The starting design is an antibody Fv, made of a heavy chain (HC) and a light chain (LC), set against an SCP2 domain-containing protein from Mortierellaceae.

Target: MSNRPSAKAIAKLNASTLFPEIRKEITANPSLFAIHGFFIFNITKRGVPMTEWYLLFQGFDAPAVVSQKRPEIPKAKRDQDPIPVAILQIEDSDLLNFMSGGLTGARGIVSGKIKIAGAIELAEQLEQIFKKAKGPEKTLAYLEHKRGKSERARARL

Starting design: VH: QVQLVQSGAEVKKPGSSVKVSCKASGYIFFIYSISWVRQAPGQGLEYLGYIIIAFGTTNYNDKFKGRVTITADKSTSTAYMELSSLRSEDTAVYYCARAPYGVPSDGFDVWGQGTMVTVSS VL: DVVMTQSPLSLPVTLGQPASISCRSSQSFDEDYPGDYFYWFQQRPGQSPRRLIYKISNRDSGVPDRFSGSGSGTDFTLKISRVEAEDVGVYYCMQTEFFPPTFGQGTKLEIK

Here is the predicted structure of the unmutated complex.
């Protein structure tokens, strides 16, 4: 029995659609996302690890990274604290609700839908920044737009 | 710079236990997993199990289930492997190795130096 | 458990000559996963294993380009285009697609 998901299964995840859109949003709002932190989103399906997405924020020192490849983590400068790191584990089905605002980080943790290790305060900060950027509203609008295009394409068949 | 440094060699009697440590440095410990592998003298490599540091999740090879316990201490960046009810056939060099949690195909890039465990009467 | 079978188990080679090591898996890997969890390791005398190749054919950082990996299905090959004295050691294939991870028996490469 295979211990890993197929490339097809990974491509069908909500994460595979949402994180590229989140990358666009972060790139469009560099001053709003001018924080220092490294986030790992471990995406599961029925409890099985499927993929990871990495978000690396380096303030104004470098562009933010949103990638499925683990980036090189910047070394702490002399007399500075290491970059704060948070790892979040969430089901792919819950990720959509989380990014669209239907599931808050606090409710996710209390209900056990989100497991978190490392810098919890960093994860809360990112959630608030995402709200300020109208991320949940933009996520919903993007998903509604895709649904509309898909329905029009099928009607033409 | 990325390093896994293991505890020193052990000589043990049958029926006892051994606990081998694996101290990590040069990287962020808790976002990786640590695996344990052993090698009997003149023999090949055999997998024992792993720990996912961030969440404390373990998985053990059924061959060793009930005798092996893998733990980690985030505050000291150290993983441990304890093997109980030792037998002479457990005489081997024990290695730790790291892998990123949840990332396919990018593991076992850094190994500890090995810890010789000798079980004799 | 998946059995990984290496051939040959002993490989004497003249310096500068090519070497080839086979590894056969007792189970076929999923074709949607083109060997993402297949590795080759080198273990020099008295040392811990060193990763050489990951994902069937990707050389690790610092591994000379005379090393190459290939294969599909159940059959995999490590080649050394020109053996050097520093290549002496034991070579292991490993799969991590099926738990527990399993290794081949090892191939001891020696200089004639």
């Amino acid at each position: 029995m295979s211990n890993r998901p197929s490339a097809k299964a990974i491509a069908k995840l909500n994460a595979s659609t949402l994180f590229p859109e989140i990358r666009k949003e972060i790139t469009a709002n560099p001053s709003l996302f001018a924080i220092h932190g490294f986030f790992i989103f471990n995406i599961t399906k029925r409890g099985v690890p499927m993929t990871e997405w990495y978000l690396l924020f380096q303030g104004f020192d470098a562009p933010a990274v949103v990638s499925q490849k683990r980036p090189e983590i910047p070394k702490a400068k002399r007399d500075q604290d290491p970059i704060p790191v948070a790892i979040l584990q969430i089901e792919d089905s819950d990720l959509l609700n989380f990014m669209s605002g239907g599931l808050t980080g606090a409710r996710g943790i209390v209900s056990g839908k989100i497991k978190i290790a490392g810098a919890i305060e960093l994860a809360e900060q990112l959630e608030q920044i995402f709200k300020k950027a109208k991320g949940p509203e933009k996520t919903l609008a993007y998903l509604e737009h895709k649904r509309g295009k898909s329905e029009r394409a099928r009607a033409r068949l | 710079q990325v390093q896994l440094v293991q505890s020193g060699a052990e000589v043990k009697k049958p029926g006892s236990s051994v606990k081998v440590s694996c101290k990590a440095s040069g990287y962020i410990f808790f976002i990786y997993s640590i695996s344990w592998v052993r090698q009997a003298p003149g023999q090949g490599l055999e997998y024992l199990g792993y720990i996912i540091i961030a969440f404390g999740t373990t998985n053990y090879n059924d061959k060793f289930k009930g005798r092996v316990t893998i733990t980690a201490d985030k505050s000291t960046s150290t993983a441990y492997m304890e093997l109980s009810s030792l037998r002479s056939e457990d005489t081997a060099v024990y290695y730790c190795a790291r892998a990123p949690y949840g990332v396919p195909s990018d593991g076992f890039d850094v190994w500890g130096q090995g810890t010789m465990v000798t079980v004799s009467s | 458990d998946v059995v990984m079978t290496q051939s040959p188990l002993s490989l004497p080679v003249t310096l500068g000559q090519p070497a080839s090591i086979s590894c056969r898996s007792s189970q076929s890997f999923d074709e949607d996963y083109p060997g993402d969890y297949f590795y080759w390791f080198q273990q020099r005398p008295g040392q811990s294993p060193r990763r050489l190749i990951y994902k069937i054919s990707n050389r690790d950082s610092g591994v000379p380009d005379r090393f190459s990996g290939s294969g599909s299905g159940t059959d995999f090959t490590l080649k050394i285009s020109r053996v050097e004295a520093e290549d002496v050691g034991v070579y292991y294939c490993m799969q991590t697609e099926f738990f527990p991870p399993t290794f081949g028996q090892g191939t001891k490469l020696e200089i004639k």

Numbering runs sequentially along each chain. The HC covers a largely hydrophobic patch on the target's strands: HC F30 lies against V85, I87, A117 and G118, with HC I31, F55 and Y101 on the same sheet and HC I28 on loop residue I73. The LC holds the target's N-terminal tail, where LC Y33, D36, Y37 and E97 gather around R4. All structures and outcomes here are model predictions, and experiments might show something different.

Does binding stay intact with Y to D at HC position 32 and F to S at LC position 98, where the tyrosine grazes target R70 and the phenylalanine rests on target M1 and S2?

No, predicted binding is impaired, and the starting design stays. The variant cannot be placed reliably on the target. Trading two aromatic rings for small polar groups probably removes useful packing, though either replacement could be responsible.

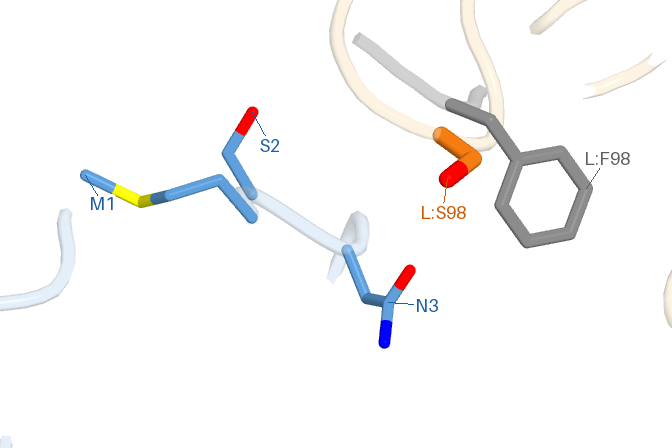
F to S at LC position 98 near target M1, S2 and N3, with the old side chain gray, the new one orange and the target blue. Each close-up shows one of several predicted models, with close polar atoms joined by dashes; the text follows the consensus of the predictions, so the two can differ.

Would I to Q at HC position 31 and Y to Q at HC position 101 improve our hit? The isoleucine touches target I40 and hydrogen-bonds through its backbone to R70, while the tyrosine meets target N42 and bonds to Q89.

No, the prediction is a large setback, with no dependable binding geometry. Flexible, polar glutamines plausibly cover the sheet less well than the residues they replace.

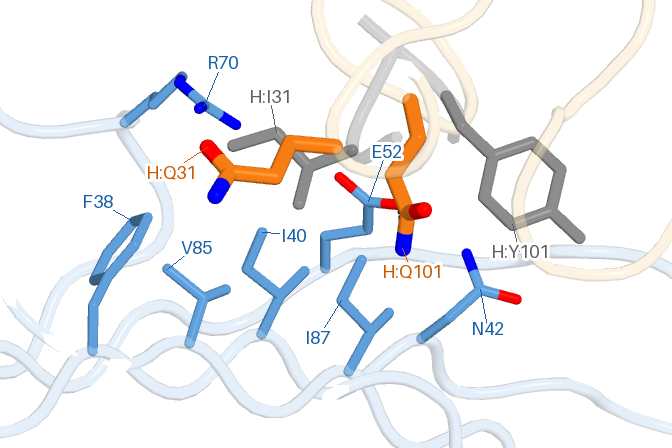
I to Q at HC position 31 and Y to Q at HC position 101, among target residues including I40, N42 and R70.

Is it deleterious to combine D to R at LC position 32 with Y to A at LC position 33? The aspartate brushes target S6 and A7, and the tyrosine lies against R4 and S6, with a backbone hydrogen bond to R4.

No, the pair is predicted to be neutral, and it is not kept. The arginine only skims target S2 and R4, and the alanine A7. The tyrosine ring seems dispensable, unless the arginine offsets its loss.

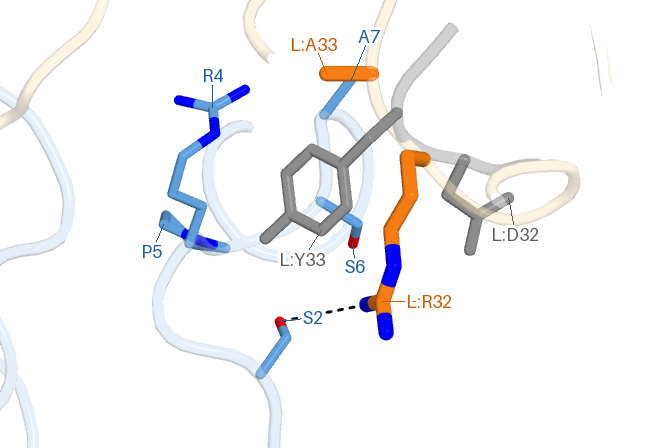
D to R at LC position 32 and Y to A at LC position 33, along target S2, R4, S6 and A7.

What is the verdict on A to Y at HC position 54 with E to Y at LC position 97? The alanine just reaches target I87 and A117. The glutamate lies against target R4, forms a salt bridge with it and shares a backbone hydrogen bond with N3.

Strongly detrimental, in the model, and no reliable complex emerges. A tyrosine may be too large for the alanine's place beside the sheet, but this step cannot separate the two replacements.

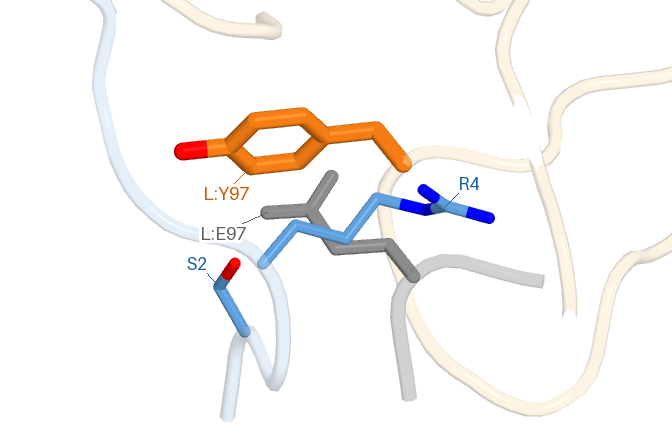
E to Y at LC position 97, beside target S2 and R4.

Should Y to L at HC position 32, where the ring lightly touches target R70, go into affinity maturation?

No, it seems to undermine predicted binding severely, leaving no trustworthy placement. So faint a contact does not explain the loss. The ring may help shape its own loop, which would also fit the earlier setback involving aspartate here.

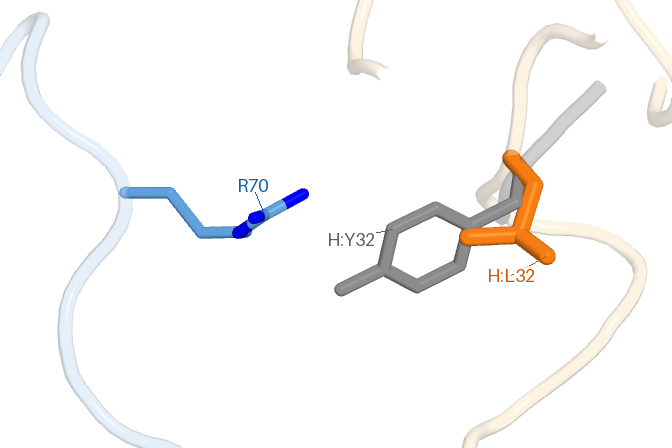
Y to L at HC position 32, near target R70.

Is binding tighter or looser after E to L at LC position 97, which gives up the glutamate's salt bridge with target R4?

Much tighter, by prediction, and this becomes the best design so far. The leucine still lies against R4, the backbone hydrogen bond shifts from target N3 to S2, and LC D32 gains a backbone-to-backbone bond with target A7. An exposed salt bridge often contributes little, and a leucine along the arginine's hydrocarbon stem may let the tail settle better.

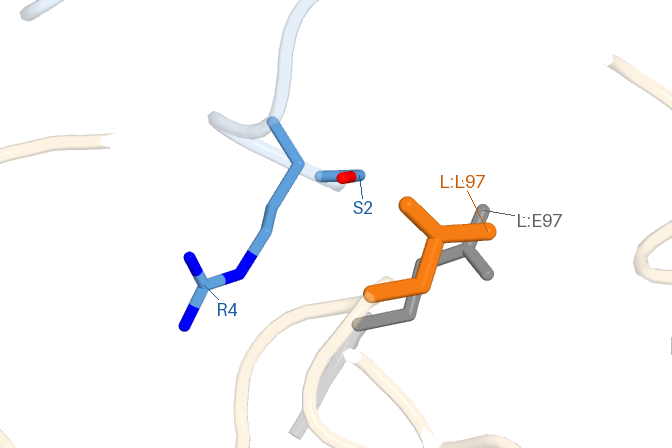
E to L at LC position 97, with target S2 and R4.

Do E to K at LC position 31 and L to Y at LC position 97 leave binding intact? The glutamate has no lasting target contact, while the leucine engages target S2 and R4.

No, modelled binding suffers, so leucine stays. The lysine finds no steady partner, and the tyrosine touches R4 without the bond to S2. LC D32 loses its bond to target A7, and LC Y33 trades P5 for A7, while HC Y32 gains packing on target R70. The bulkier ring may displace the tail, though the charge reversal could also matter.

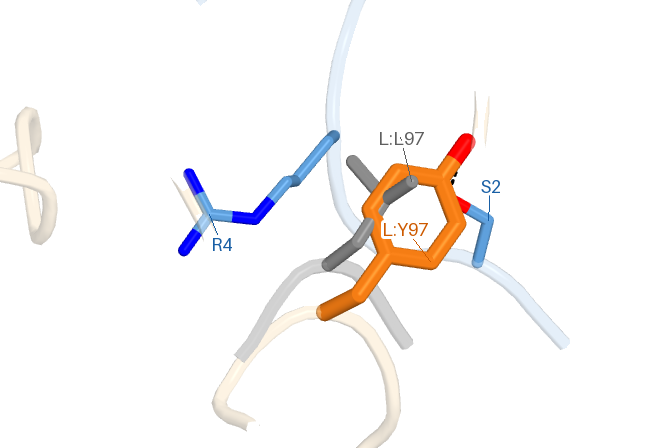
L to Y at LC position 97, next to target S2 and R4.

Would a variant with I to L at HC position 31 and D to N at LC position 32 improve on the best design so far? The isoleucine sits on target I40 and I87 with a backbone bond to R70, and the aspartate's backbone pairs with target A7.

No, it is a large computed setback. Both backbone bonds survive, but the leucine leaves target I40 and lies on V85 and I87. Isoleucine's branching may suit this spot particularly well, although the asparagine cannot be cleared of blame.

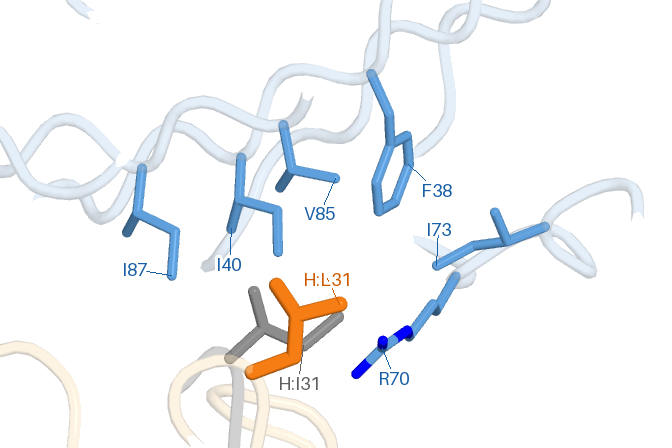
I to L at HC position 31, amid target I40, R70, V85 and I87.

Is I to Y at HC position 52, together with F to Q at LC position 98, deleterious? The isoleucine makes no stable contact, and the phenylalanine covers target M1 and S2.

No, the prediction is advantageous, and both are carried forward. The tyrosine hydrogen-bonds to target E52 and the glutamine to the backbone of target M1. HC Y32 settles onto target R70, while HC Y101 loses its packing on I87 and LC L97 its packing on R4. The new polar contacts may together outweigh those losses.

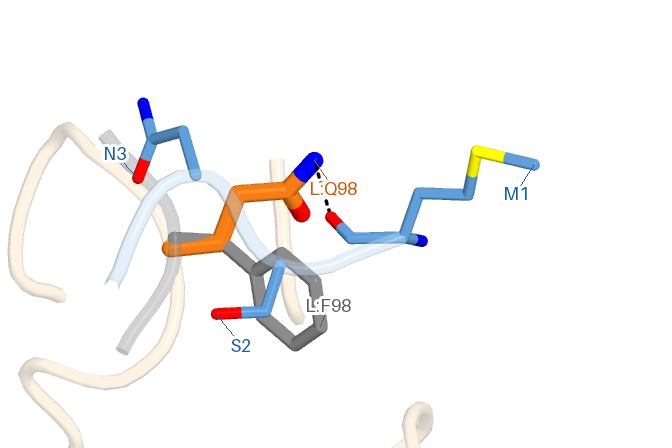
F to Q at LC position 98, beside target M1, S2 and N3.

What is the verdict on A to V at HC position 54 with Y to P at LC position 37? The alanine skims target I87 and A117, and the tyrosine flanks target R4 and bonds to the backbone of P5.

Highly detrimental in the prediction, with no reliable arrangement to inspect. Proline removes the ring and its hydroxyl and constrains the loop, while valine may crowd the sheet. Either could account for the loss.

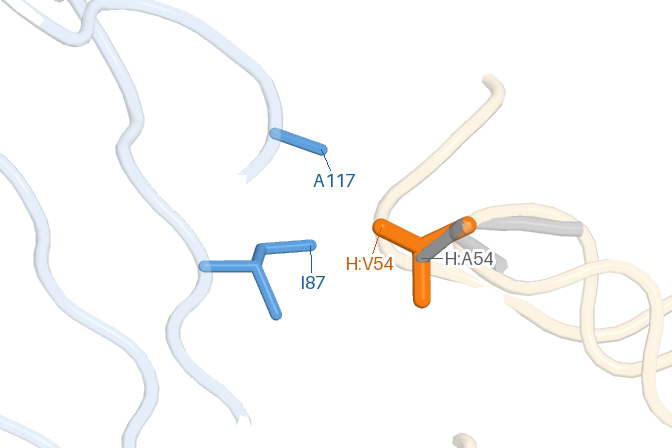
A to V at HC position 54, facing target I87 and A117.

Should P to Y at HC position 100 and P to D at HC position 104 go into affinity maturation? The first proline has no steady contact, and the second only brushes target R4.

Yes, they seem to boost predicted binding, and both are kept. The tyrosine lies against target R70, which HC I31 releases, and the aspartate has no lasting partner. HC Y52 now touches and hydrogen-bonds to target N42, LC Y33 gains packing on R4, and LC D32 loses K8. An aromatic ring suits arginine, but removing the prolines may also help by reshaping the loop.

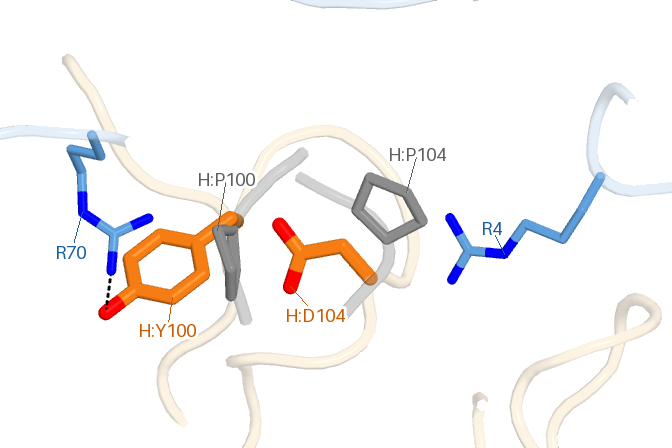
P to Y at HC position 100 and P to D at HC position 104, with target R4 and R70.

Tighter or looser after D to Q at LC position 32, whose backbone bonds to that of target A7?

Neither, really, in the model, so aspartate stays. The glutamine rests on target S6 instead, perhaps exchanging one modest contact for another.

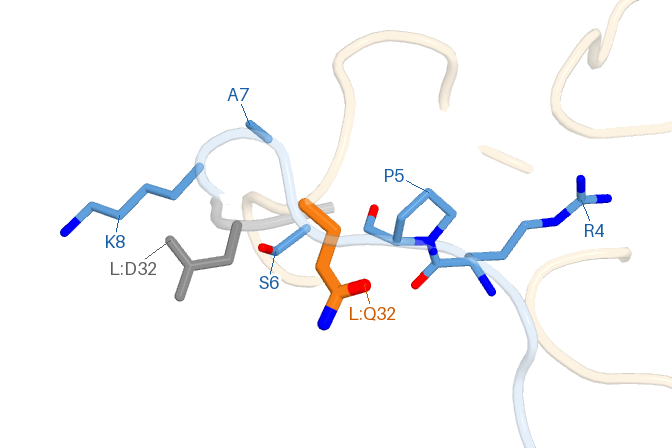
D to Q at LC position 32, along target R4 through K8.

Does binding survive A to G at HC position 54 and Y to I at LC position 33? The alanine grazes target I87 and A117, and the tyrosine spans target R4, P5 and S6.

Yes, predicted binding is essentially untouched, and neither is adopted. Glycine keeps the same faint contacts, while isoleucine meets only R4. HC D104 gains a hydrogen bond to target Y54, LC L97 reaches target S2, and LC Q98 moves its bond from N3 to the M1 backbone. These adjustments may make up for the missing ring.

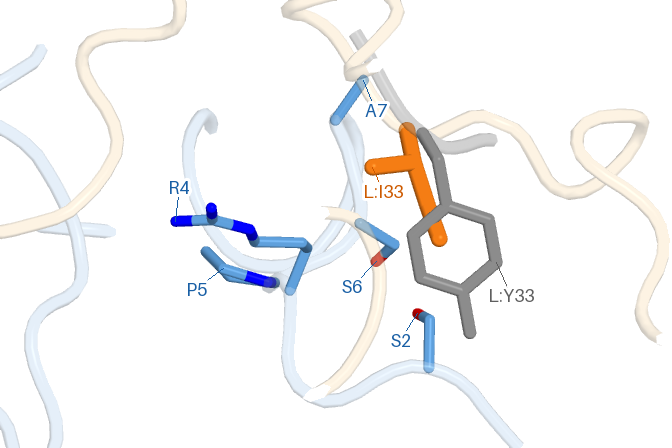
Y to I at LC position 33, near target R4, P5 and S6.

Would Y to N at LC position 33 alone, taking that same ring off target R4, P5 and S6, improve our hit?

No, it is computed to be a lateral change, and tyrosine remains. The asparagine scarcely reaches target A7. Together with the alanine and isoleucine variants, this suggests that the ring's contacts add little.

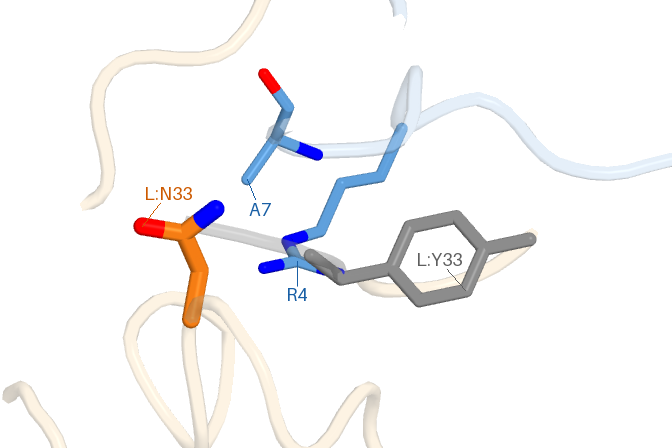
Y to N at LC position 33 near target R4 and A7, with the old binder laid onto the new pose.

Is F to I at HC position 55, paired with F to Q at LC position 99, deleterious? The HC ring covers target I87, Q89, K115, I116 and A117, while the LC ring just touches M1 and S2.

Yes, it is predicted to be deleterious. Isoleucine retains only target Q89 and K115, and glutamine keeps the light touch on M1 and S2. Lost hydrophobic coverage of the sheet is the likelier cause.

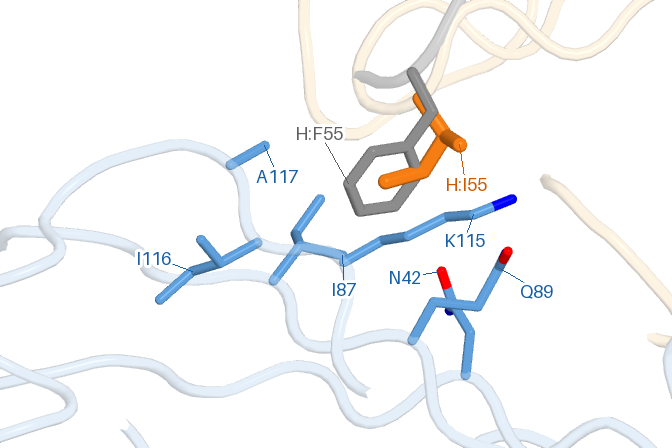
F to I at HC position 55, over target I87, Q89 and K115 through A117.

What is the verdict on F to L at HC position 55 with Y to Q at HC position 101? The phenylalanine covers the patch just described, and the tyrosine leans on target N42 and P49.

Detrimental, by prediction. Leucine touches target N42, I87 and Q89 and makes a backbone bond to K115, but misses I116 and A117. Glutamine only brushes target E52 and Y54. Among other shifts, HC Y52 turns from target N42 to E52, and LC Q98 loses its bond to N3. Broad rings probably cover this surface better, though neither replacement is tested alone.

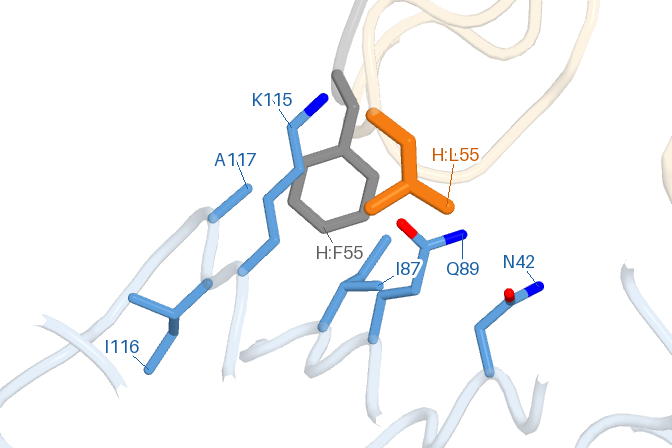
F to L at HC position 55, over target N42, I87, Q89 and K115 through A117.

Which design comes out best overall?

It carries HC Y52, Y100 and D104 with LC L97 and Q98, and its predicted binding is far better than that of the starting design.

Final design: VH: QVQLVQSGAEVKKPGSSVKVSCKASGYIFFIYSISWVRQAPGQGLEYLGYIYIAFGTTNYNDKFKGRVTITADKSTSTAYMELSSLRSEDTAVYYCARAYYGVDSDGFDVWGQGTMVTVSS VL: DVVMTQSPLSLPVTLGQPASISCRSSQSFDEDYPGDYFYWFQQRPGQSPRRLIYKISNRDSGVPDRFSGSGSGTDFTLKISRVEAEDVGVYYCMQTLQFPPTFGQGTKLEIK

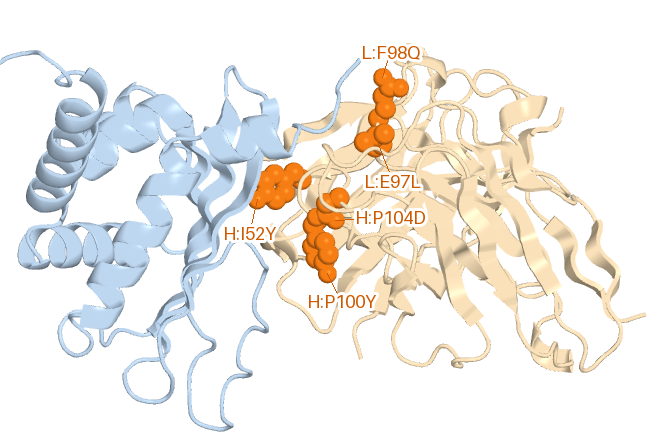
The whole final complex, with the target pale blue, the binder pale orange and side chains that differ from the start as orange spheres.

What does this target want from a binder?

The predictions favor hydrophobic and aromatic coverage of its sheet, with HC F30, I31 and F55 around target I40, I87 and A117. Tyrosines suit the more polar border, where HC Y52 and Y101 meet target N42 and HC Y100 meets R70. HC Y32 is worth keeping despite its limited contact. Along the target's tail, the favored arrangement has LC L97 and Y37 against R4, LC Q98 hydrogen-bonded to N3, and backbone bonds to R4 and A7. Leucine at LC position 97 is the only gain traced to a single replacement, while LC position 33 accepts varied side chains.

The predictions disfavor losing the ring at HC position 32. On the less certain evidence of paired replacements, they also argue against removing the rings at HC positions 55 and 101, altering HC I31, enlarging HC A54, or placing proline at LC position 37 or tyrosine at LC position 97.